The binder covers a patch of an Actinomycetota glutaredoxin family protein where a short stretch of strand runs beside the C-terminal helix. The surface is rich in arginine, with a lysine, several acidic side chains and an exposed phenylalanine.

The target sequence: MSLVLFSRPGCHLCDDARVILDRLGEPYEEVDITVDDALHAAYLERIPVVALDGKELFELFVDEPALRGRLDRVNRR

The starting binder, an antibody Fv: VH: QVQLQESGAGLVKPSETLSLTCGVAGGSITRYPWSWIRQPPGKGLEWIGEIRGGAITNYNPSLKSRVTISVDTSKSQFSLKLSSVTAADTAVYYCARTLIIGSIESGFGYWGQGTLVTVSS VL: DIQMTQSPSILSASVGDRVTITCRASQSINIDLAWYQQKPGKAPTLVIYDADRLHSGVPSRFSGTESGTEFTLTISSLQPDDFATYYCQQYLSHPYTFGQGTKLEIK

In silico complex, binder last:
Amino acid sequence: MSLVLFSRPGCHLCDDARVILDRLGEPYEEVDITVDDALHAAYLERIPVVALDGKELFELFVDEPALRGRLDRVNRR
Amino acid sequence: QVQLQESGAGLVKPSETLSLTCGVAGGSITRYPWSWIRQPPGKGLEWIGEIRGGAITNYNPSLKSRVTISVDTSKSQFSLKLSSVTAADTAVYYCARTLIIGSIESGFGYWGQGTLVTVSS
Amino acid sequence: DIQMTQSPSILSASVGDRVTITCRASQSINIDLAWYQQKPGKAPTLVIYDADRLHSGVPSRFSGTESGTEFTLTISSLQPDDFATYYCQQYLSHPYTFGQGTKLEIK
């Protein structure tokens, strides 16, 4: 299971997403899109993006109950 | 509830552009992903592409150079254009809306009735 | 592209039978799997989403299960209305892809 937050420094919505992810308690990788031109081009207007196993579940705003429900199901398979 | 209906010409000449419109009733066209899916007679289903948020498109790479999907919010419609058609593009074309459960996209919950497009001289 | 392989291609069965249709993904798709029913001349209709969830209005004799990259659709007691072609479909990543279909026909 691979949970990823695409973000950048100075992104207030990304701070909100990080709070939600930290509260969920599931390990995740944070990817700073500013370190790669391709990532920057792909994500700049969409961040924060939360992806699970490569599927982008949310952008801009994270639905915490929905993400919790999905993580619970994925962890039980 | 949500109803979708395909319309457009049923006969298209080779090398010309296939053009279809999906009319949407009972929902906001900018709030959901909308897809085009096709099925050649007697064969399986192929996802052509989608439009979401009224403007963001994703196309099947096998068709990407020939596909344009667009939305007209004033008419509550989204459209498919497929350029340079051949006999291989003969199929029933469906429009569909993604099912959203708990803010997460799931399969296609709503389908139009389908319209046959025949590519023939 | 994620390939979806269904088996069998054709399944002959009688009313009252328990039937199982299998779909295998070429790589992990988590739970992002739907099952559709299609009758001749009609659009597909959603039966199962998220691998094992019944879509609204679908009879409880339909169920879905998954193990790794293999997914199953089961009809516990086949009814006359259930004779149709069934497709699986992954929606983990673009392009979304369908299995080739399983025709369930009367024996």

Residues are numbered sequentially along each chain, not by an antibody scheme. Every structure and outcome here is a prediction, with no binding measurement behind it. Each candidate is made from, and compared with, the template, meaning the best design so far.

## Candidate 1: light-chain D32N

Light-chain Asp32, in CDR-L1, forms salt bridges with target Lys55 and Arg70. Its neutral replacement, D32N, is predicted to be tolerated, with no clear change, and the template stays as it is. Asn32 hydrogen-bonds to both partners while light-chain Asp50 picks up a salt bridge to target Arg70, which may offset the lost charge.

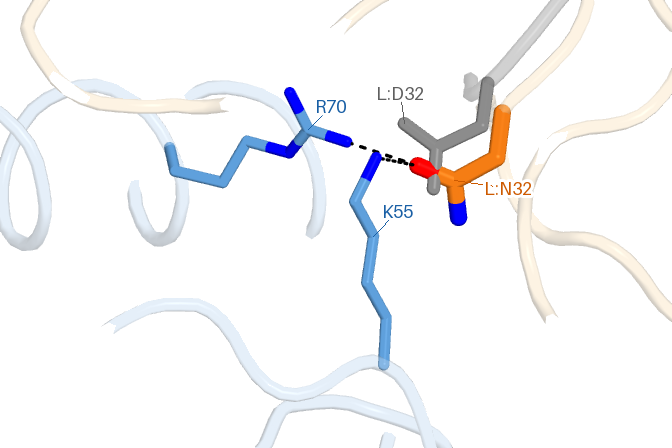
Light-chain D32N, with the old side chain in gray, the new one in orange, and target Lys55 and Arg70 in blue. Only one of the repeated predictions is pictured each time, with dashes for its possible hydrogen bonds; only those that persist from model to model count as bonds in the text.

## Candidate 2: heavy-chain E105D, light-chain R53I

E105D shortens heavy-chain Glu105 in CDR-H3, which has a backbone hydrogen bond with target Lys55. R53I replaces light-chain Arg53 in CDR-L2, which rests against the similarly charged target Arg73. The pair is predicted to be damaging. No reliable pose emerges, and the effects of the two replacements cannot be separated.

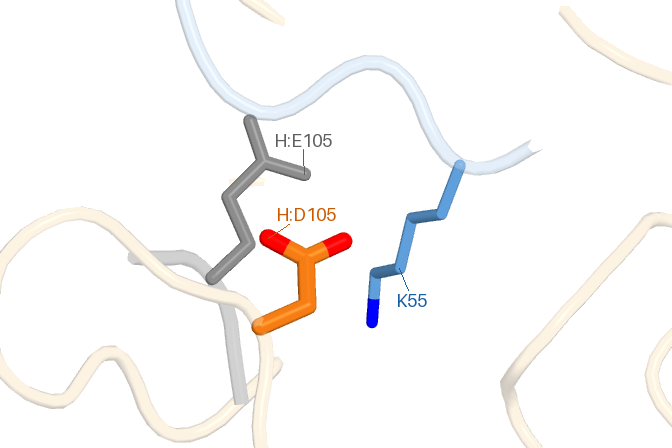
Heavy-chain E105D beside target Lys55.

## Candidate 3: light-chain N30D and R53W

Light-chain Asn30, in CDR-L1, hydrogen-bonds to target Asp53. N30D makes it acidic, while R53W puts tryptophan at the light-chain position touching target Arg73. This combination is predicted to be severely damaging, and the binder's placement becomes uncertain. Repulsion between the two aspartates is plausible, though the bulky tryptophan could contribute.

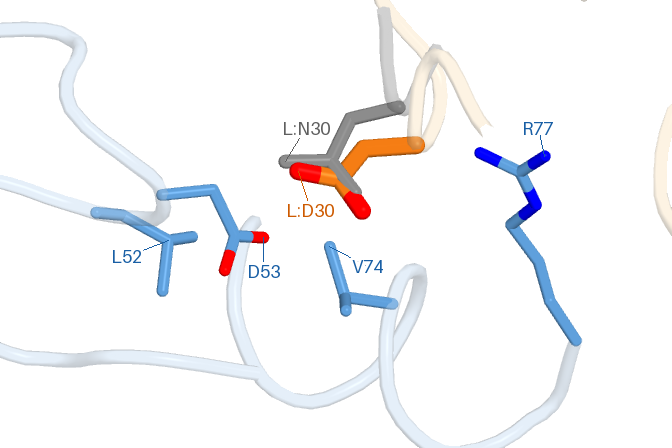
Light-chain N30D with target Leu52, Asp53, Val74 and Arg77.

## Candidate 4: light-chain D50W

Light-chain Asp50, in CDR-L2, has a backbone hydrogen bond with target Arg73. D50W is predicted to be damaging. There is no dependable pose to inspect, but a large aromatic ring probably suits this arginine-lined helix less well than a small acid.

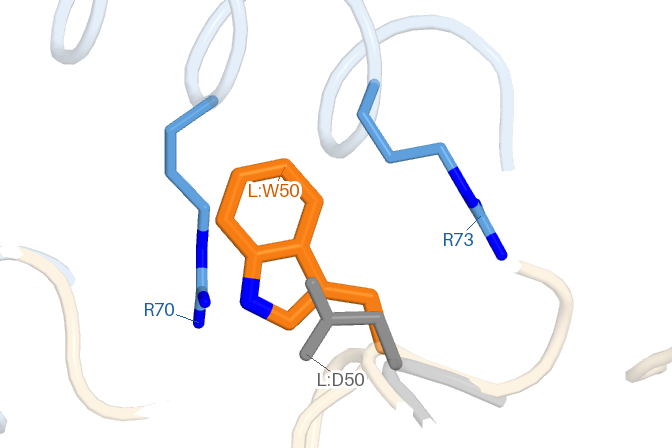
Light-chain D50W near target Arg70 and Arg73.

## Candidate 5: heavy-chain G102R

G102R adds a long, charged side chain at heavy-chain Gly102, a CDR-H3 residue that only grazes target Asp63 and Ala66. The prediction is that this is damaging, and the complex is not modelled with confidence. Despite the nearby acid, arginine may be too large for this part of the loop.

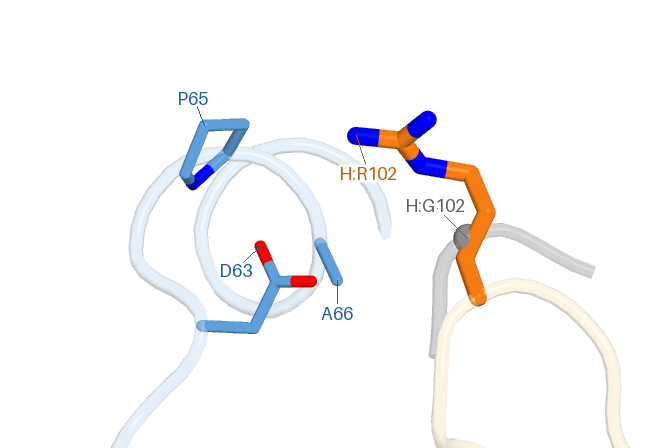
Heavy-chain G102R with target Asp63, Pro65 and Ala66.

## Candidate 6: heavy-chain S103L

Heavy-chain Ser103 sits against target Phe58 and Asp63, hydrogen-bonding to the latter. The hydrophobic replacement S103L is predicted to be damaging. The pose is uncertain, but a small polar residue likely fits beside the aspartate better than leucine does.

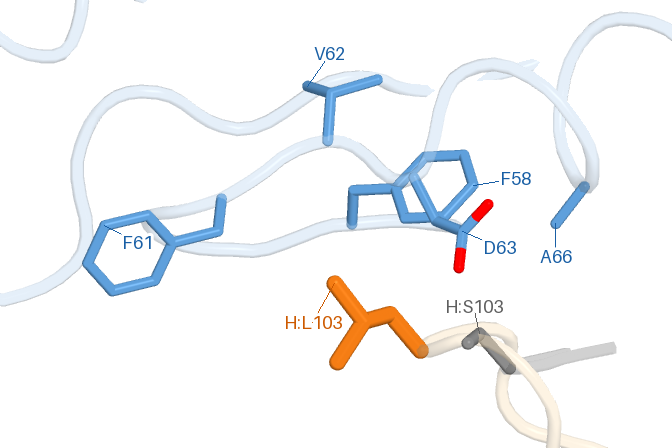
Heavy-chain S103L among target Phe58, Phe61, Val62, Asp63 and Ala66.

## Candidate 7: heavy-chain S103T, light-chain R53K

S103T keeps the heavy-chain hydroxyl beside target Phe58 and Asp63, and R53K keeps the light-chain positive charge beside target Arg73. Together they are predicted to be strongly damaging, leaving no trustworthy pose. Threonine's extra methyl may crowd the site, but the lysine could equally be responsible.

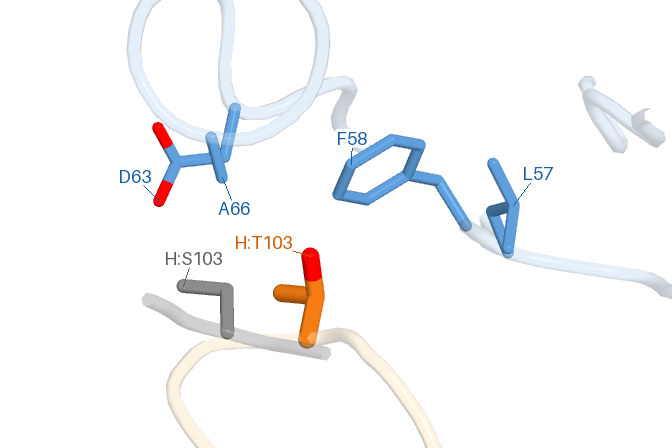
Heavy-chain S103T with target Leu57, Phe58, Asp63 and Ala66.

## Candidate 8: heavy-chain G53R

Heavy-chain Gly53, in CDR-H2, makes no consistent contact with the target. G53R is predicted to be advantageous, and this candidate becomes the template. The arginine reaches target Glu59 to form a salt bridge, probably helping by adding an interaction where there is none to lose.

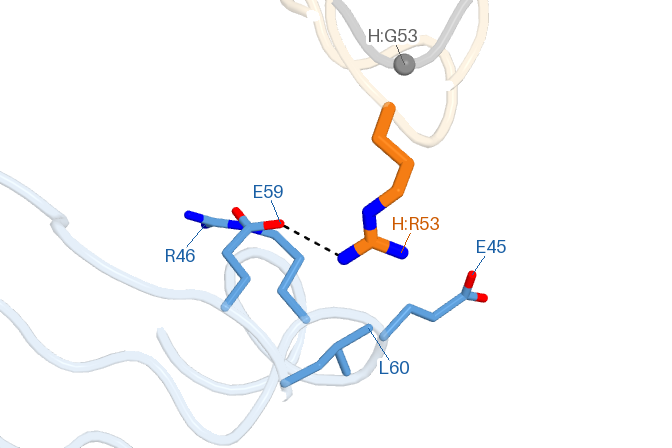
Heavy-chain G53R with target Glu45, Arg46, Glu59 and Leu60.

## Candidate 9: light-chain D32K

D32K reverses the charge of light-chain Asp32, the partner of target Lys55 and Arg70. The replacement is predicted to be severely damaging, and no convincing pose remains. Since neutral asparagine is tolerated here, the likely trouble is a longer, positive side chain facing two positive ones, more than the loss of the acid.

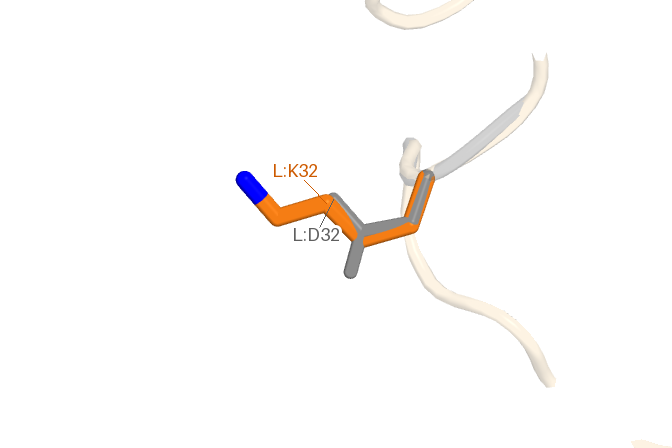
Light-chain D32K, with the old binder superimposed on the new pose.

## Candidate 10: light-chain N30E

In the current template, light-chain Asn30 hydrogen-bonds to target Asp53 and has a backbone hydrogen bond with target Arg77. Changing it to glutamate, N30E, is predicted to be highly damaging. The pose is unreliable, but both candidates with an acid here fare badly, which suggests repulsion from target Asp53.

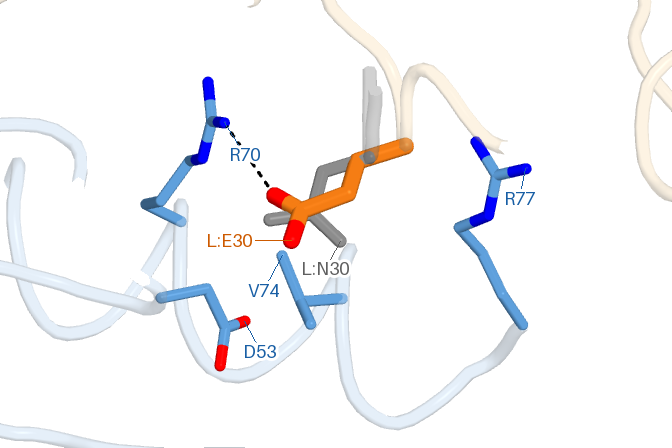
Light-chain N30E with target Asp53, Arg70, Val74 and Arg77.

## Candidate 11: light-chain L92R

Light-chain Leu92, in CDR-L3, lies against target Lys55. L92R is predicted to be damaging. The arginine hydrogen-bonds to the backbone of target Asp53, while target Lys55 trades its backbone hydrogen bond with heavy-chain Glu105 for one with light-chain Tyr91. Placing a positive charge near that lysine may outweigh the new bonds.

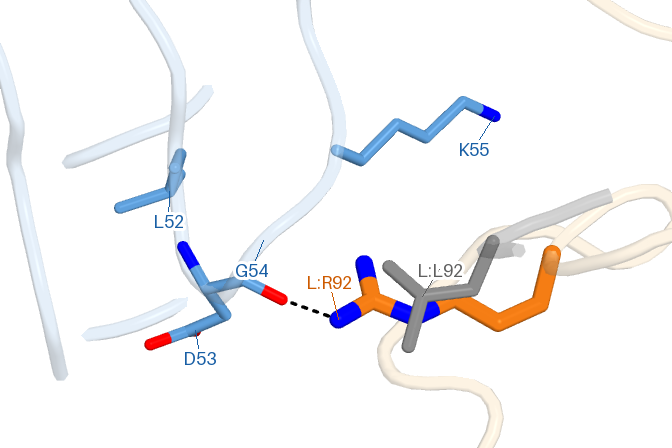
Light-chain L92R beside target Leu52, Asp53, Gly54 and Lys55.

## Candidate 12: heavy-chain S103L, light-chain R53D

S103L again replaces the heavy-chain serine touching target Phe58 and Asp63, this time with R53D reversing the light-chain charge next to target Arg73. The result is predicted to be damaging. Leucine keeps both contacts and adds target Phe61, and the bond between light-chain Tyr91 and target Lys55 appears, but the new aspartate hardly reaches target Arg73. Leucine is also unfavorable alone, so it may be at fault here, as may the lost arginine packing.

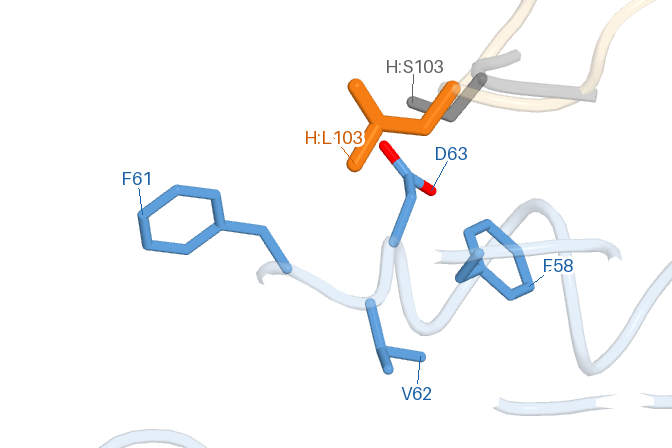
Heavy-chain S103L with target Phe58, Phe61, Val62 and Asp63.

## Candidate 13: heavy-chain I56R

Heavy-chain Ile56, in CDR-H2, leans on target Arg46. I56R is predicted to be strongly advantageous, and it joins G53R in the template. The new arginine still touches target Arg46 and gives target Glu59 a second salt bridge. That attraction, with the packing preserved, apparently outweighs having like charges close together.

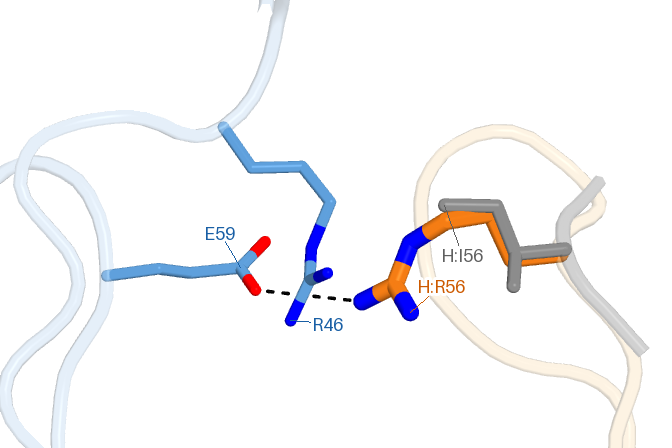
Heavy-chain I56R with target Arg46 and Glu59.

## Candidate 14: light-chain L92V

L92V shortens light-chain Leu92 where it meets target Lys55. This is predicted to be damaging. Valine keeps that contact, heavy-chain Ile104 gains one with target Leu57, and light-chain Asn30 and Tyr91 gain hydrogen bonds with target Arg77 and Lys55, respectively. These contacts do not explain the decline.

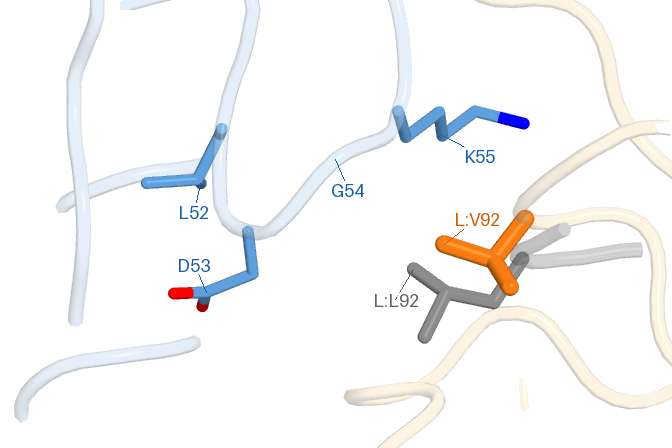
Light-chain L92V near target Leu52, Asp53, Gly54 and Lys55.

## Candidate 15: heavy-chain G102N, light-chain L92Q

G102N and L92Q put amides at heavy-chain Gly102, which skims target Asp63 and Ala66, and light-chain Leu92, which contacts target Lys55. Jointly they are predicted to be advantageous, and both enter the template. The asparagine only brushes target Ala66, the glutamine hydrogen-bonds to the backbone of target Asp53, and light-chain Tyr91 gains its backbone bond with target Lys55. Glutamine may offer the bond that arginine makes here without the positive charge, but neither replacement is tested alone, so neither can take the credit.

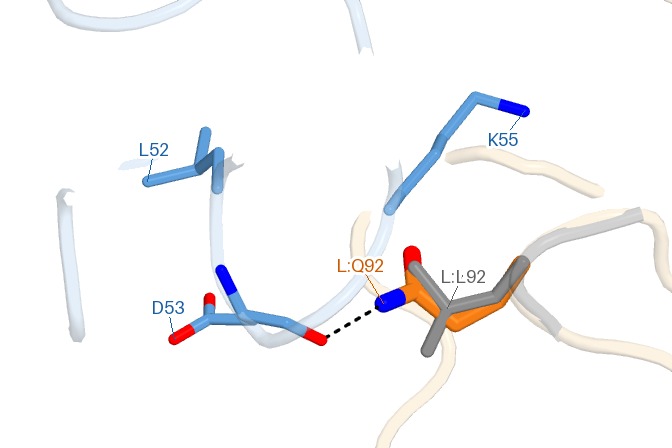
Light-chain L92Q with target Leu52, Asp53 and Lys55.

## The final design

Candidate 15 is the best of the series, predicted to be far better than the start. It carries heavy-chain G53R, I56R and G102N, and light-chain L92Q.

Its sequence: VH: QVQLQESGAGLVKPSETLSLTCGVAGGSITRYPWSWIRQPPGKGLEWIGEIRRGARTNYNPSLKSRVTISVDTSKSQFSLKLSSVTAADTAVYYCARTLIINSIESGFGYWGQGTLVTVSS VL: DIQMTQSPSILSASVGDRVTITCRASQSINIDLAWYQQKPGKAPTLVIYDADRLHSGVPSRFSGTESGTEFTLTISSLQPDDFATYYCQQYQSHPYTFGQGTKLEIK

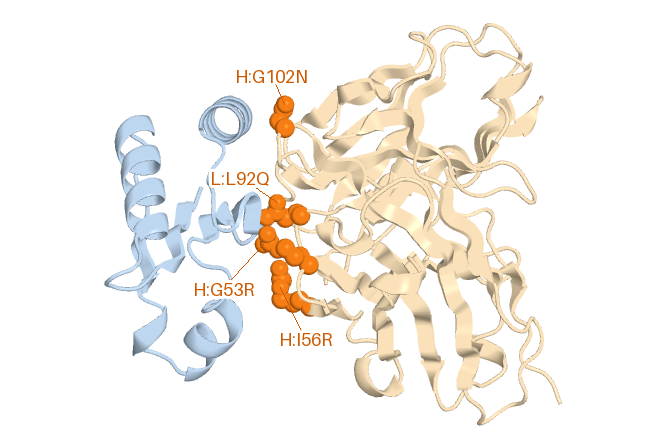
The final complex, with the target in pale blue, the binder in pale orange and side chains that differ from the start as orange spheres.

## What this target wants

The predictions favor matching charge patch by patch. Arginines at heavy-chain 53 and 56 pair with target Glu59, while light-chain Asp32, Asp52 and Glu66 meet target Arg70, Arg73 and Arg77, respectively. A neutral amide is also tolerated at light-chain 32.

Hydrophobic packing comes from heavy-chain Ile104 on target Phe58 and Arg70, and from light-chain Ile31 along the helix, although neither is varied here. Around them, the models favor polar side chains: serine at heavy-chain 103, asparagine at light-chain 30, aspartate at light-chain 50, and glutamine at light-chain 92 together with asparagine at heavy-chain 102.

They disfavor acids at light-chain 30, positive charge at light-chain 32 or 92, valine at light-chain 92, and bulky residues at light-chain 50 or heavy-chain 102 and 103. Light-chain Arg53 is safest left alone despite its like-charged neighbor: every candidate that replaces it is predicted to be worse, though each also carries a second replacement.